Biochemist: The target is the Fe-S metabolism protein SufE from Chloroflexota, possibly a single domain of it: MKSIEQTEQEIIEEFEQFPDIDSKYSHLFKLGNDLPEMNPSLKNEDTLVKGCQSKLWFQLSQDDGKLHLHVDSDSMVIKGIGALFVRLVEGRQAEEIGNLSLDFIDRLNVWKLASDRNNGLLAMIDHLHKQAEALSEEH

The starting minibinder is: SLKKLSKKEIEERIEEVKEAMREVMKEEGKPFTKDIEERTAERLRKASESPGNLNYALDPKFREEFILVLYGNLMFDIANQ

Modelled complex:
């Protein structure tokens, strides 16, 4: 399995293939559209992330020591970012993801132009870390 | 995935996006100048030729959100020239 840092670098290189900001956003829309719909039973008040202007559902679970991330949103930009976090998190140990940060997202060069989505991204990162910490402490 | 568009279809959809951008600019209290119109069309053509393809801006399902993204990016670029 590739390291989380190798996966981050691959995503950065993937976005570097798009010569302009408009193409990068089109790619985010594609990633969000390709993300499987979250199970409707998981889209409830417990998984709804507070403090996000868009509707954002976020559920991190653990099965046999491996993480599974489910994300959905009514914003295709936010859902696209969520898809990137799914790629980074899926199948990992909870201890591996504690260092995930906004630095990775900032390097994609899409962060600065979606200012009204900053709260959603910040809420997603915070929620991920809190859930990962809780799962690690179960042992 | 989205349908591949011909050059003619791309130009037709670009005209639709220009009109939608005019409405965004009106709602924001900003003039929809010839310069804005030309910049909008050029950005869409350029993006439609890149690996990412601009099909999402040209697809009615996603157009509303993408146009707001395009507006923000365009205003940012103008302010920083």
């Amino acid at each position: 399995m590739k390291s989380i840092e190798q996966t981050e670098q691959e995503i950065i290189e993937e976005f570097e293939q798009f010569p302009d900001i408009d193409s990068k956003y089109s790619h985010l829309f594609k990633l969000g559209n390709d993300l499987p719909e979250m199970n409707p039973s998981l889209k409830n008040e417990d998984t709804l992330v507070k403090g996000c202007q868009s509707k954002l559902w976020f559920q991190l679970s653990q099965d046999d020591g491996k993480l599974h991330l489910h994300v959905d949103s009514d914003s295709m930009v936010i859902k696209g970012i969520g898809a990137l976090f799914v790629r980074l998190v899926e199948g990992r140990q909870a201890e591996e993801i504690g260092n995930l940060s906004l630095d990775f997202i900032d390097r994609l060069n899409v962060w600065k132009l979606a200012s009204d989505r900053n709260n959603g991204l910040l809420a997603m990162i915070d929620h991920l870390h809190k859930q990962a910490e809780a799962l690690s402490e179960e042992h | 995935s989205l349908k591949k568009l011909s050059k003619k279809e791309i130009e037709e959809r670009i005209e639709e996006v220009k009109e939608a951008m005019r409405e965004v600019m009106k709602e924001e209290g900003k003039p929809f100048t010839k310069d804005i119109e030309e910049r909008t069309a050029e950005r869409l053509r350029k993006a439609s030729e890149s690996p990412g393809n601009l099909n999402y801006a040209l697809d009615p399902k996603f157009r509303e959100e993408f146009i707001l993204v395009l507006y923000g990016n365009l205003m940012f670029d103008i302010a920083n020239q």

Structural biologist: Every structure and binding effect here is computed, and none is measured.

Biochemist: What does the binder change A47S do?

Structural biologist: It scores far below the starting design. A47 sits in a loop, just grazing target D22 and S23, and with serine the binder has no reliable predicted placement. So light a contact does not explain so large a drop.

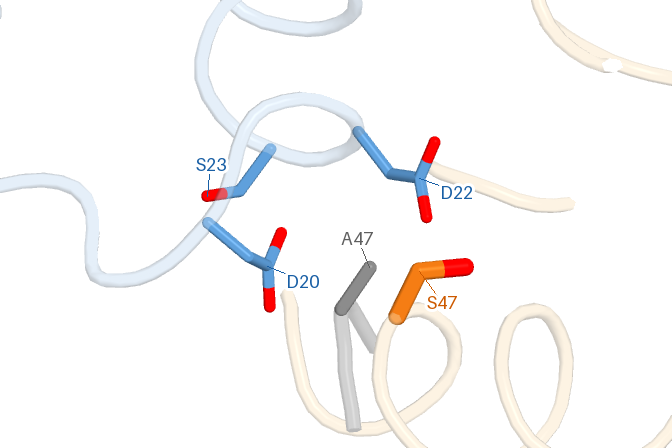
A47S near target D20, D22 and S23, with the old side chain gray, the new one orange and target residues blue. Only one of the repeated predictions is pictured each time, with dashes for its possible hydrogen bonds; the text goes by what most predictions agree on, which may be fewer bonds.

Biochemist: And L54H together with E65W?

Structural biologist: That design scores below the start, which remains our template, the best so far. In binder helix 3, L54 brushes target S26, while histidine makes no lasting contact. In helix 4, E65 lies against target F29, S75 and M76, hydrogen bonding to S75 and the backbone of M76 and V77. Tryptophan instead meets target I78, I81, N118, G120 and L121, with the binder in a different pose. Losing those hydrogen bonds may be the cost, though the two changes cannot be separated.

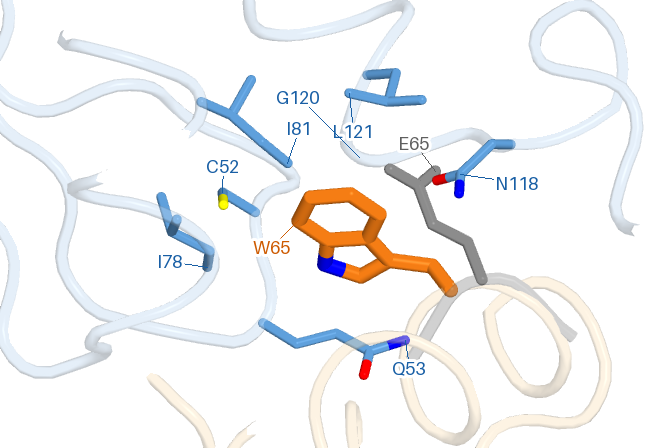
E65W with target C52, Q53, I78, I81, N118, G120 and L121, the old binder laid onto the new pose.

Biochemist: What about E65Y alone?

Structural biologist: It falls far below the template, and the binder's position becomes uncertain. A carboxylate can accept hydrogen bonds from several donors at once, including backbone NH groups. Tyrosine's bulky ring and lone hydroxyl probably cannot reproduce that arrangement at target S75, M76 and V77.

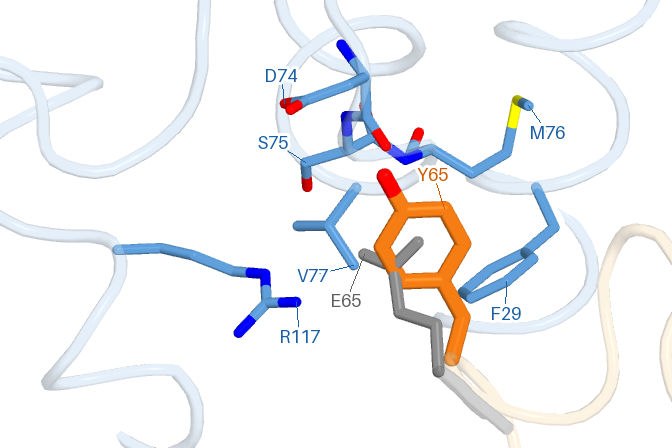
E65Y laid onto the earlier pose, with target F29, D74, S75, M76, V77 and R117.

Biochemist: How does R43K fare?

Structural biologist: Far below the template, with no dependable pose. R43, in binder helix 2, rests against target D22 and forms a salt bridge with it. Lysine keeps the charge, so arginine's reach and flat, hydrogen-bonding guanidinium group may matter too.

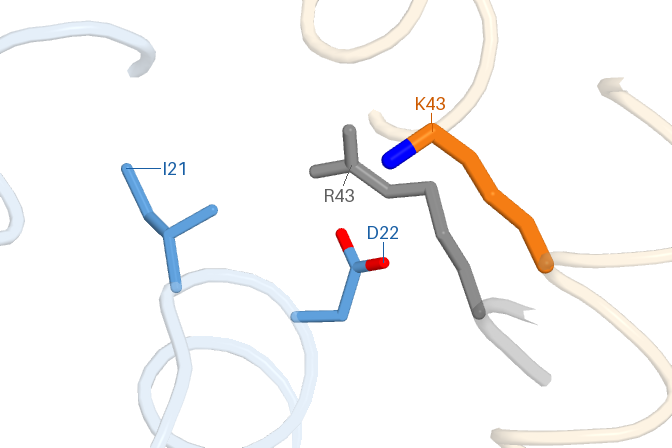
R43K beside target I21 and D22.

Biochemist: Suppose we combine F66W and N73K?

Structural biologist: The pair scores far below the template. Both sit in binder helix 4, F66 against target Y25, S26 and F29, and N73 against target I21, Y25 and L113. The prediction no longer settles on a binding mode. Both replacements are larger and could crowd this surface, but either might be responsible.

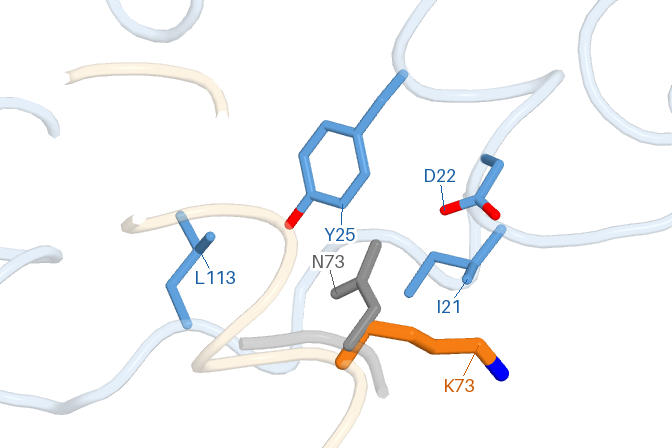
N73K among target I21, D22, Y25 and L113.

Biochemist: And N55D with N73F?

Structural biologist: This also lands far below the template, without a convincing pose. N55, in binder helix 3, has no stable target contact to lose. Phenylalanine might seem suited to N73's greasy neighbors on the target, but may be too big. The added charge at binder position 55 could also contribute.

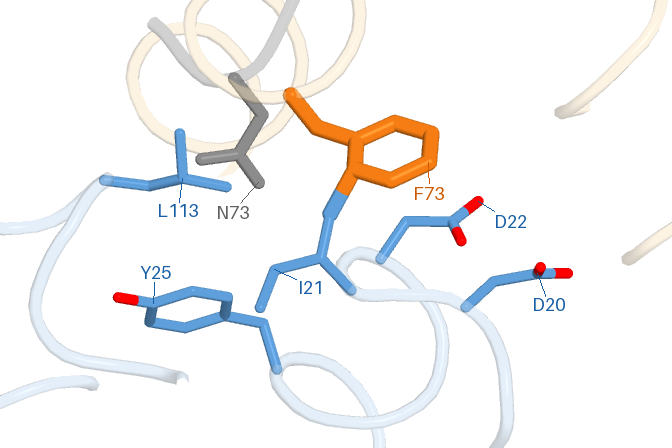
N73F among target D20, I21, D22, Y25 and L113.

Biochemist: What happens with E65N?

Structural biologist: It scores far below the template, and the binder cannot be placed with confidence. Asparagine is polar, but shorter than glutamate and neutral. Taken with the aromatic replacements, this suggests that the site at target S75, M76 and V77 needs glutamate's length, its charge or both.

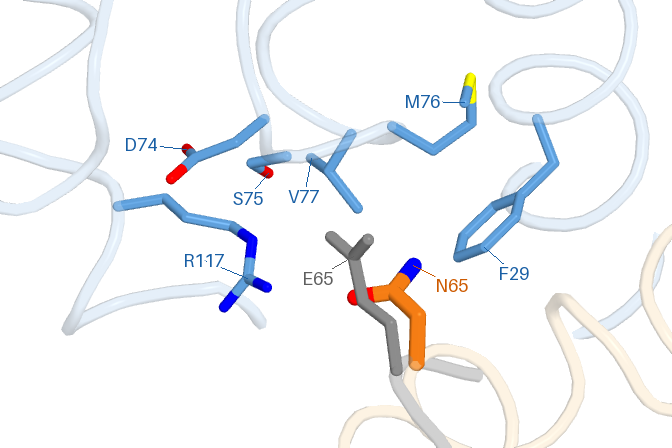
E65N laid onto the earlier pose, with target F29, D74, S75, M76, V77 and R117.

Biochemist: How about Y56L with F76E?

Structural biologist: That design scores far above the template and replaces it, so both changes carry forward. In binder helix 3, Y56 touches target F29 and K30, whereas leucine nestles against S26 and F29. In helix 4, F76 has no persistent partner, whereas glutamate reaches target K112, a complementary charge. The pose shifts, and binder K61 gains a hydrogen bond to target N33. A closer hydrophobic fit and charge pairing are both plausible reasons, and neither change can take sole credit.

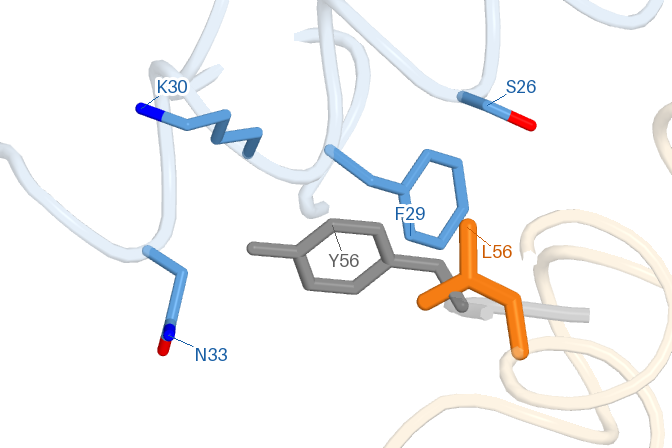
Y56L beside target S26, F29, K30 and N33.

Biochemist: What do A47K and E76A do?

Structural biologist: Together they score far below the new template, leaving the pose unresolved. Binder A47 now only skims target D20, and lysine adds considerable bulk to that loop. Alanine at binder position 76 has neither the length nor the charge to engage target K112 as glutamate does. Either change could account for the drop.

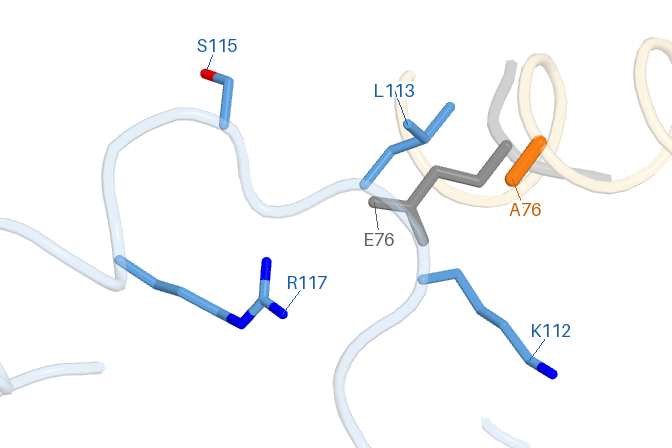
E76A near target K112, L113, S115 and R117.

Biochemist: And F66M by itself?

Structural biologist: Far below the template. Binder F66 spans target Y25, S26 and F29, but methionine keeps only F29. The pose shifts, bringing some new contacts, such as binder N53 with target S26, but the binder loses L56's contact with S26, F62's with F29 and K61's hydrogen bond to N33. A flat ring seems to brace this aromatic patch better than a flexible chain.

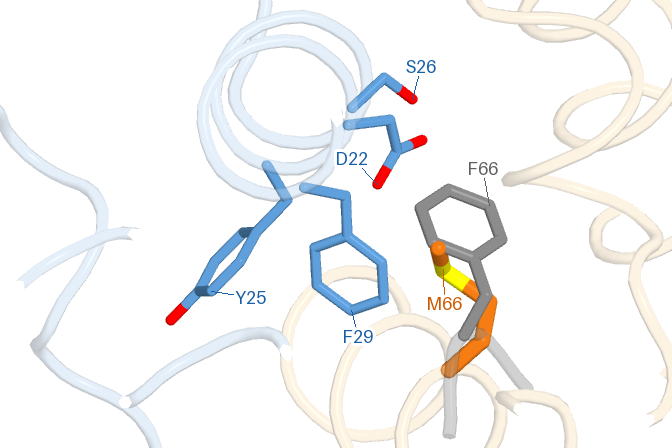
F66M beside target D22, Y25, S26 and F29.

Biochemist: Where does N73Y come out?

Structural biologist: It scores far below the template, with no trustworthy placement. In this template, binder N73 lies against target I21 and Y25 and hydrogen bonds to D22. A large ring probably cannot fit there while keeping that bond.

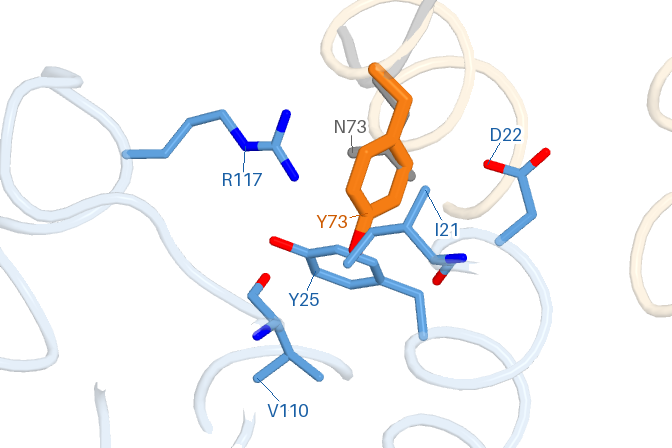
N73Y laid onto the earlier pose, with target I21, D22, Y25, V110 and R117.

Biochemist: And N73E?

Structural biologist: This too is far below the template, and its pose is uncertain. Glutamate gives up the amide's hydrogen bond donor and would bring negative charge near target D22. Every replacement tried here is also larger than asparagine, so tight space may be the common problem.

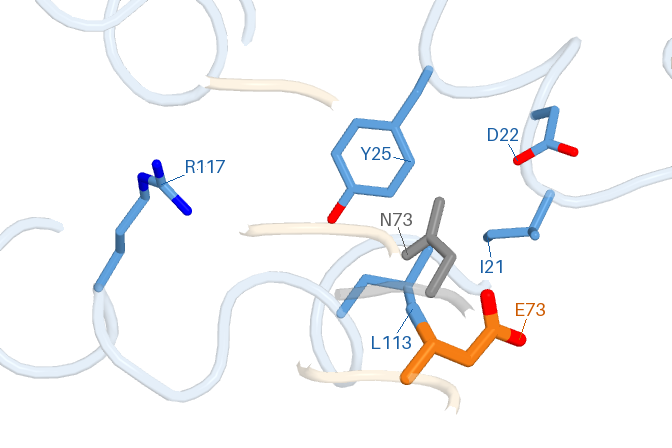
N73E among target I21, D22, Y25, L113 and R117.

Biochemist: What about R43Y plus S48H?

Structural biologist: The combination scores far below the template and yields no clear binding mode. Tyrosine cannot keep binder R43's salt bridge to target D22. S48, in a binder loop, has no consistent contact at this stage, so the bridge is the likelier cause, though this pair cannot establish that.

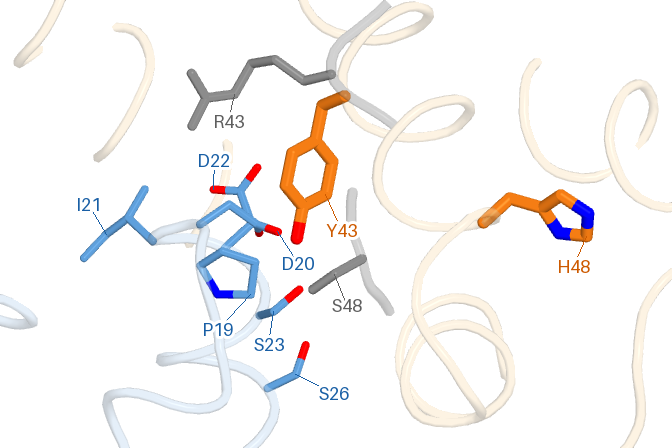
R43Y and S48H laid onto the earlier pose, with target P19, D20, I21, D22, S23 and S26.

Biochemist: What does E49N do?

Structural biologist: It scores above the template and becomes the new one. E49, in a binder loop, makes no sustained contact. Asparagine leans on target F18 and hydrogen bonds to S26, while its backbone bonds to S23. Its neighbor, binder S48, now hydrogen bonds to target D20 and S23. A short, neutral amide probably lets the loop settle against a surface where D20 and D22 would discourage an acid.

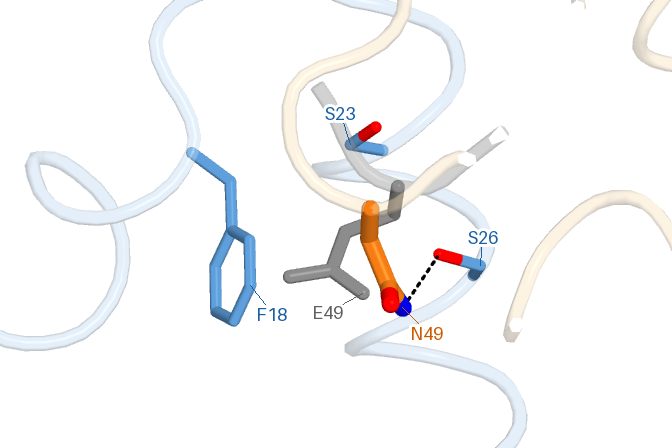
E49N beside target F18, S23 and S26.

Biochemist: How does F62N compare?

Structural biologist: It drops far below the template. From a binder loop, F62 covers target F29, N33 and M76, while asparagine touches only F29. The pose shifts, so that binder R43 and A47 press on target D22, but S48 loses its hydrogen bonds to D20 and S23. The small polar group likely leaves the hydrophobic patch poorly covered.

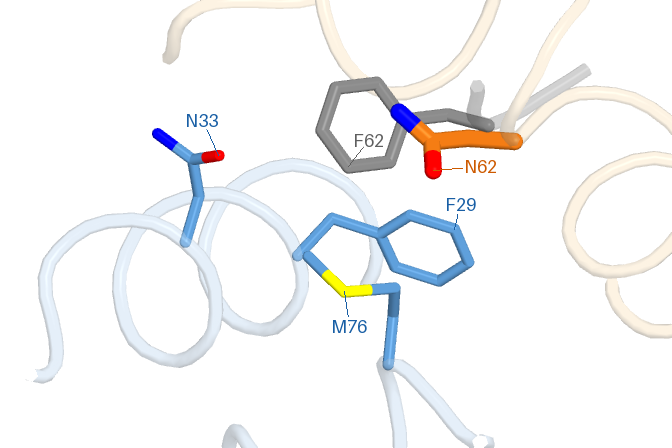
F62N beside target F29, N33 and M76.

Biochemist: And R43Y on its own?

Structural biologist: It scores far below the template, with no reliable pose, so this change is damaging even without S48H. The salt bridge to target D22 is lost. Since lysine also fares badly, the site appears to favor arginine's shape as well as its charge.

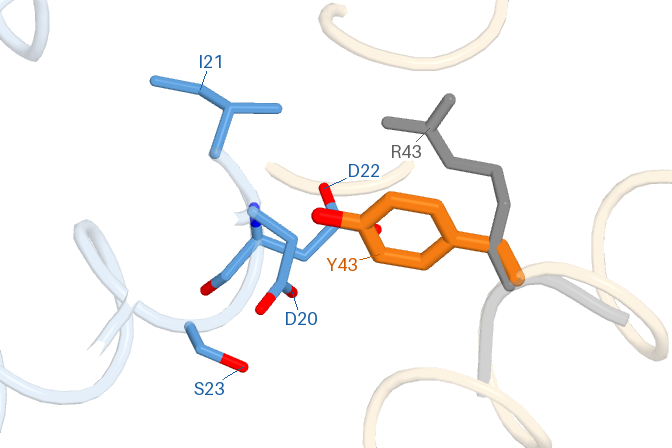
R43Y laid onto the earlier pose, with target D20, I21, D22 and S23.

Biochemist: What about L56Q?

Structural biologist: That one sits far below the template. Binder L56 fits against target S26 and F29, whereas glutamine merely grazes K30. Binder R43 gains contact with target D22, but S48's hydrogen bonds to D20 and S23 disappear. Leucine's branched, nonpolar end apparently suits F29 better than an amide does.

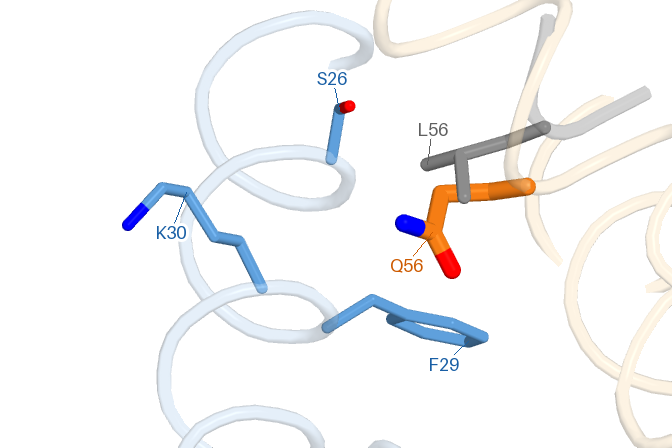
L56Q beside target S26, F29 and K30.

Biochemist: Which design is best overall?

Structural biologist: The one carrying E49N, Y56L and F76E, which scores far above the start and has a confidently predicted interface: SLKKLSKKEIEERIEEVKEAMREVMKEEGKPFTKDIEERTAERLRKASNSPGNLNLALDPKFREEFILVLYGNLMEDIANQ

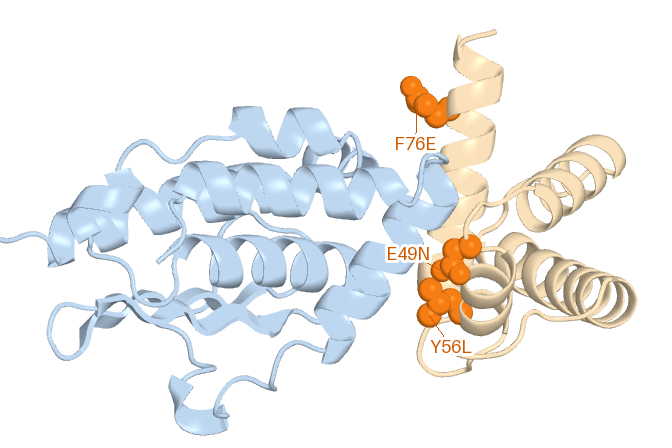
The whole final complex, with the target pale blue, the binder pale orange and side chains that differ from the start as orange spheres.

Biochemist: So what does this target want from a binder?

Structural biologist: The predictions favor hydrophobic cover over target Y25, F29 and M76. The binder supplies it with phenylalanines at 62 and 66, leucine at 56 and V69 alongside. Around that core they favor precisely sized polar groups: glutamate at binder 65 for target S75 and the M76 and V77 backbone, arginine at 43 and asparagine at 73 for target D22, and asparagine at 49, with S48 and N53, for target D20, S23 and S26. Binder K61 bonds to target N33, and E76 forms a salt bridge with target K112, though the value of that glutamate is never isolated.

The predictions argue against polar replacements at binder 56 and 62, a flexible chain at 66, larger residues at 73, and giving up E65 or R43, even for a similar side chain. They also favor keeping alanine at 47, for reasons the contacts leave unclear.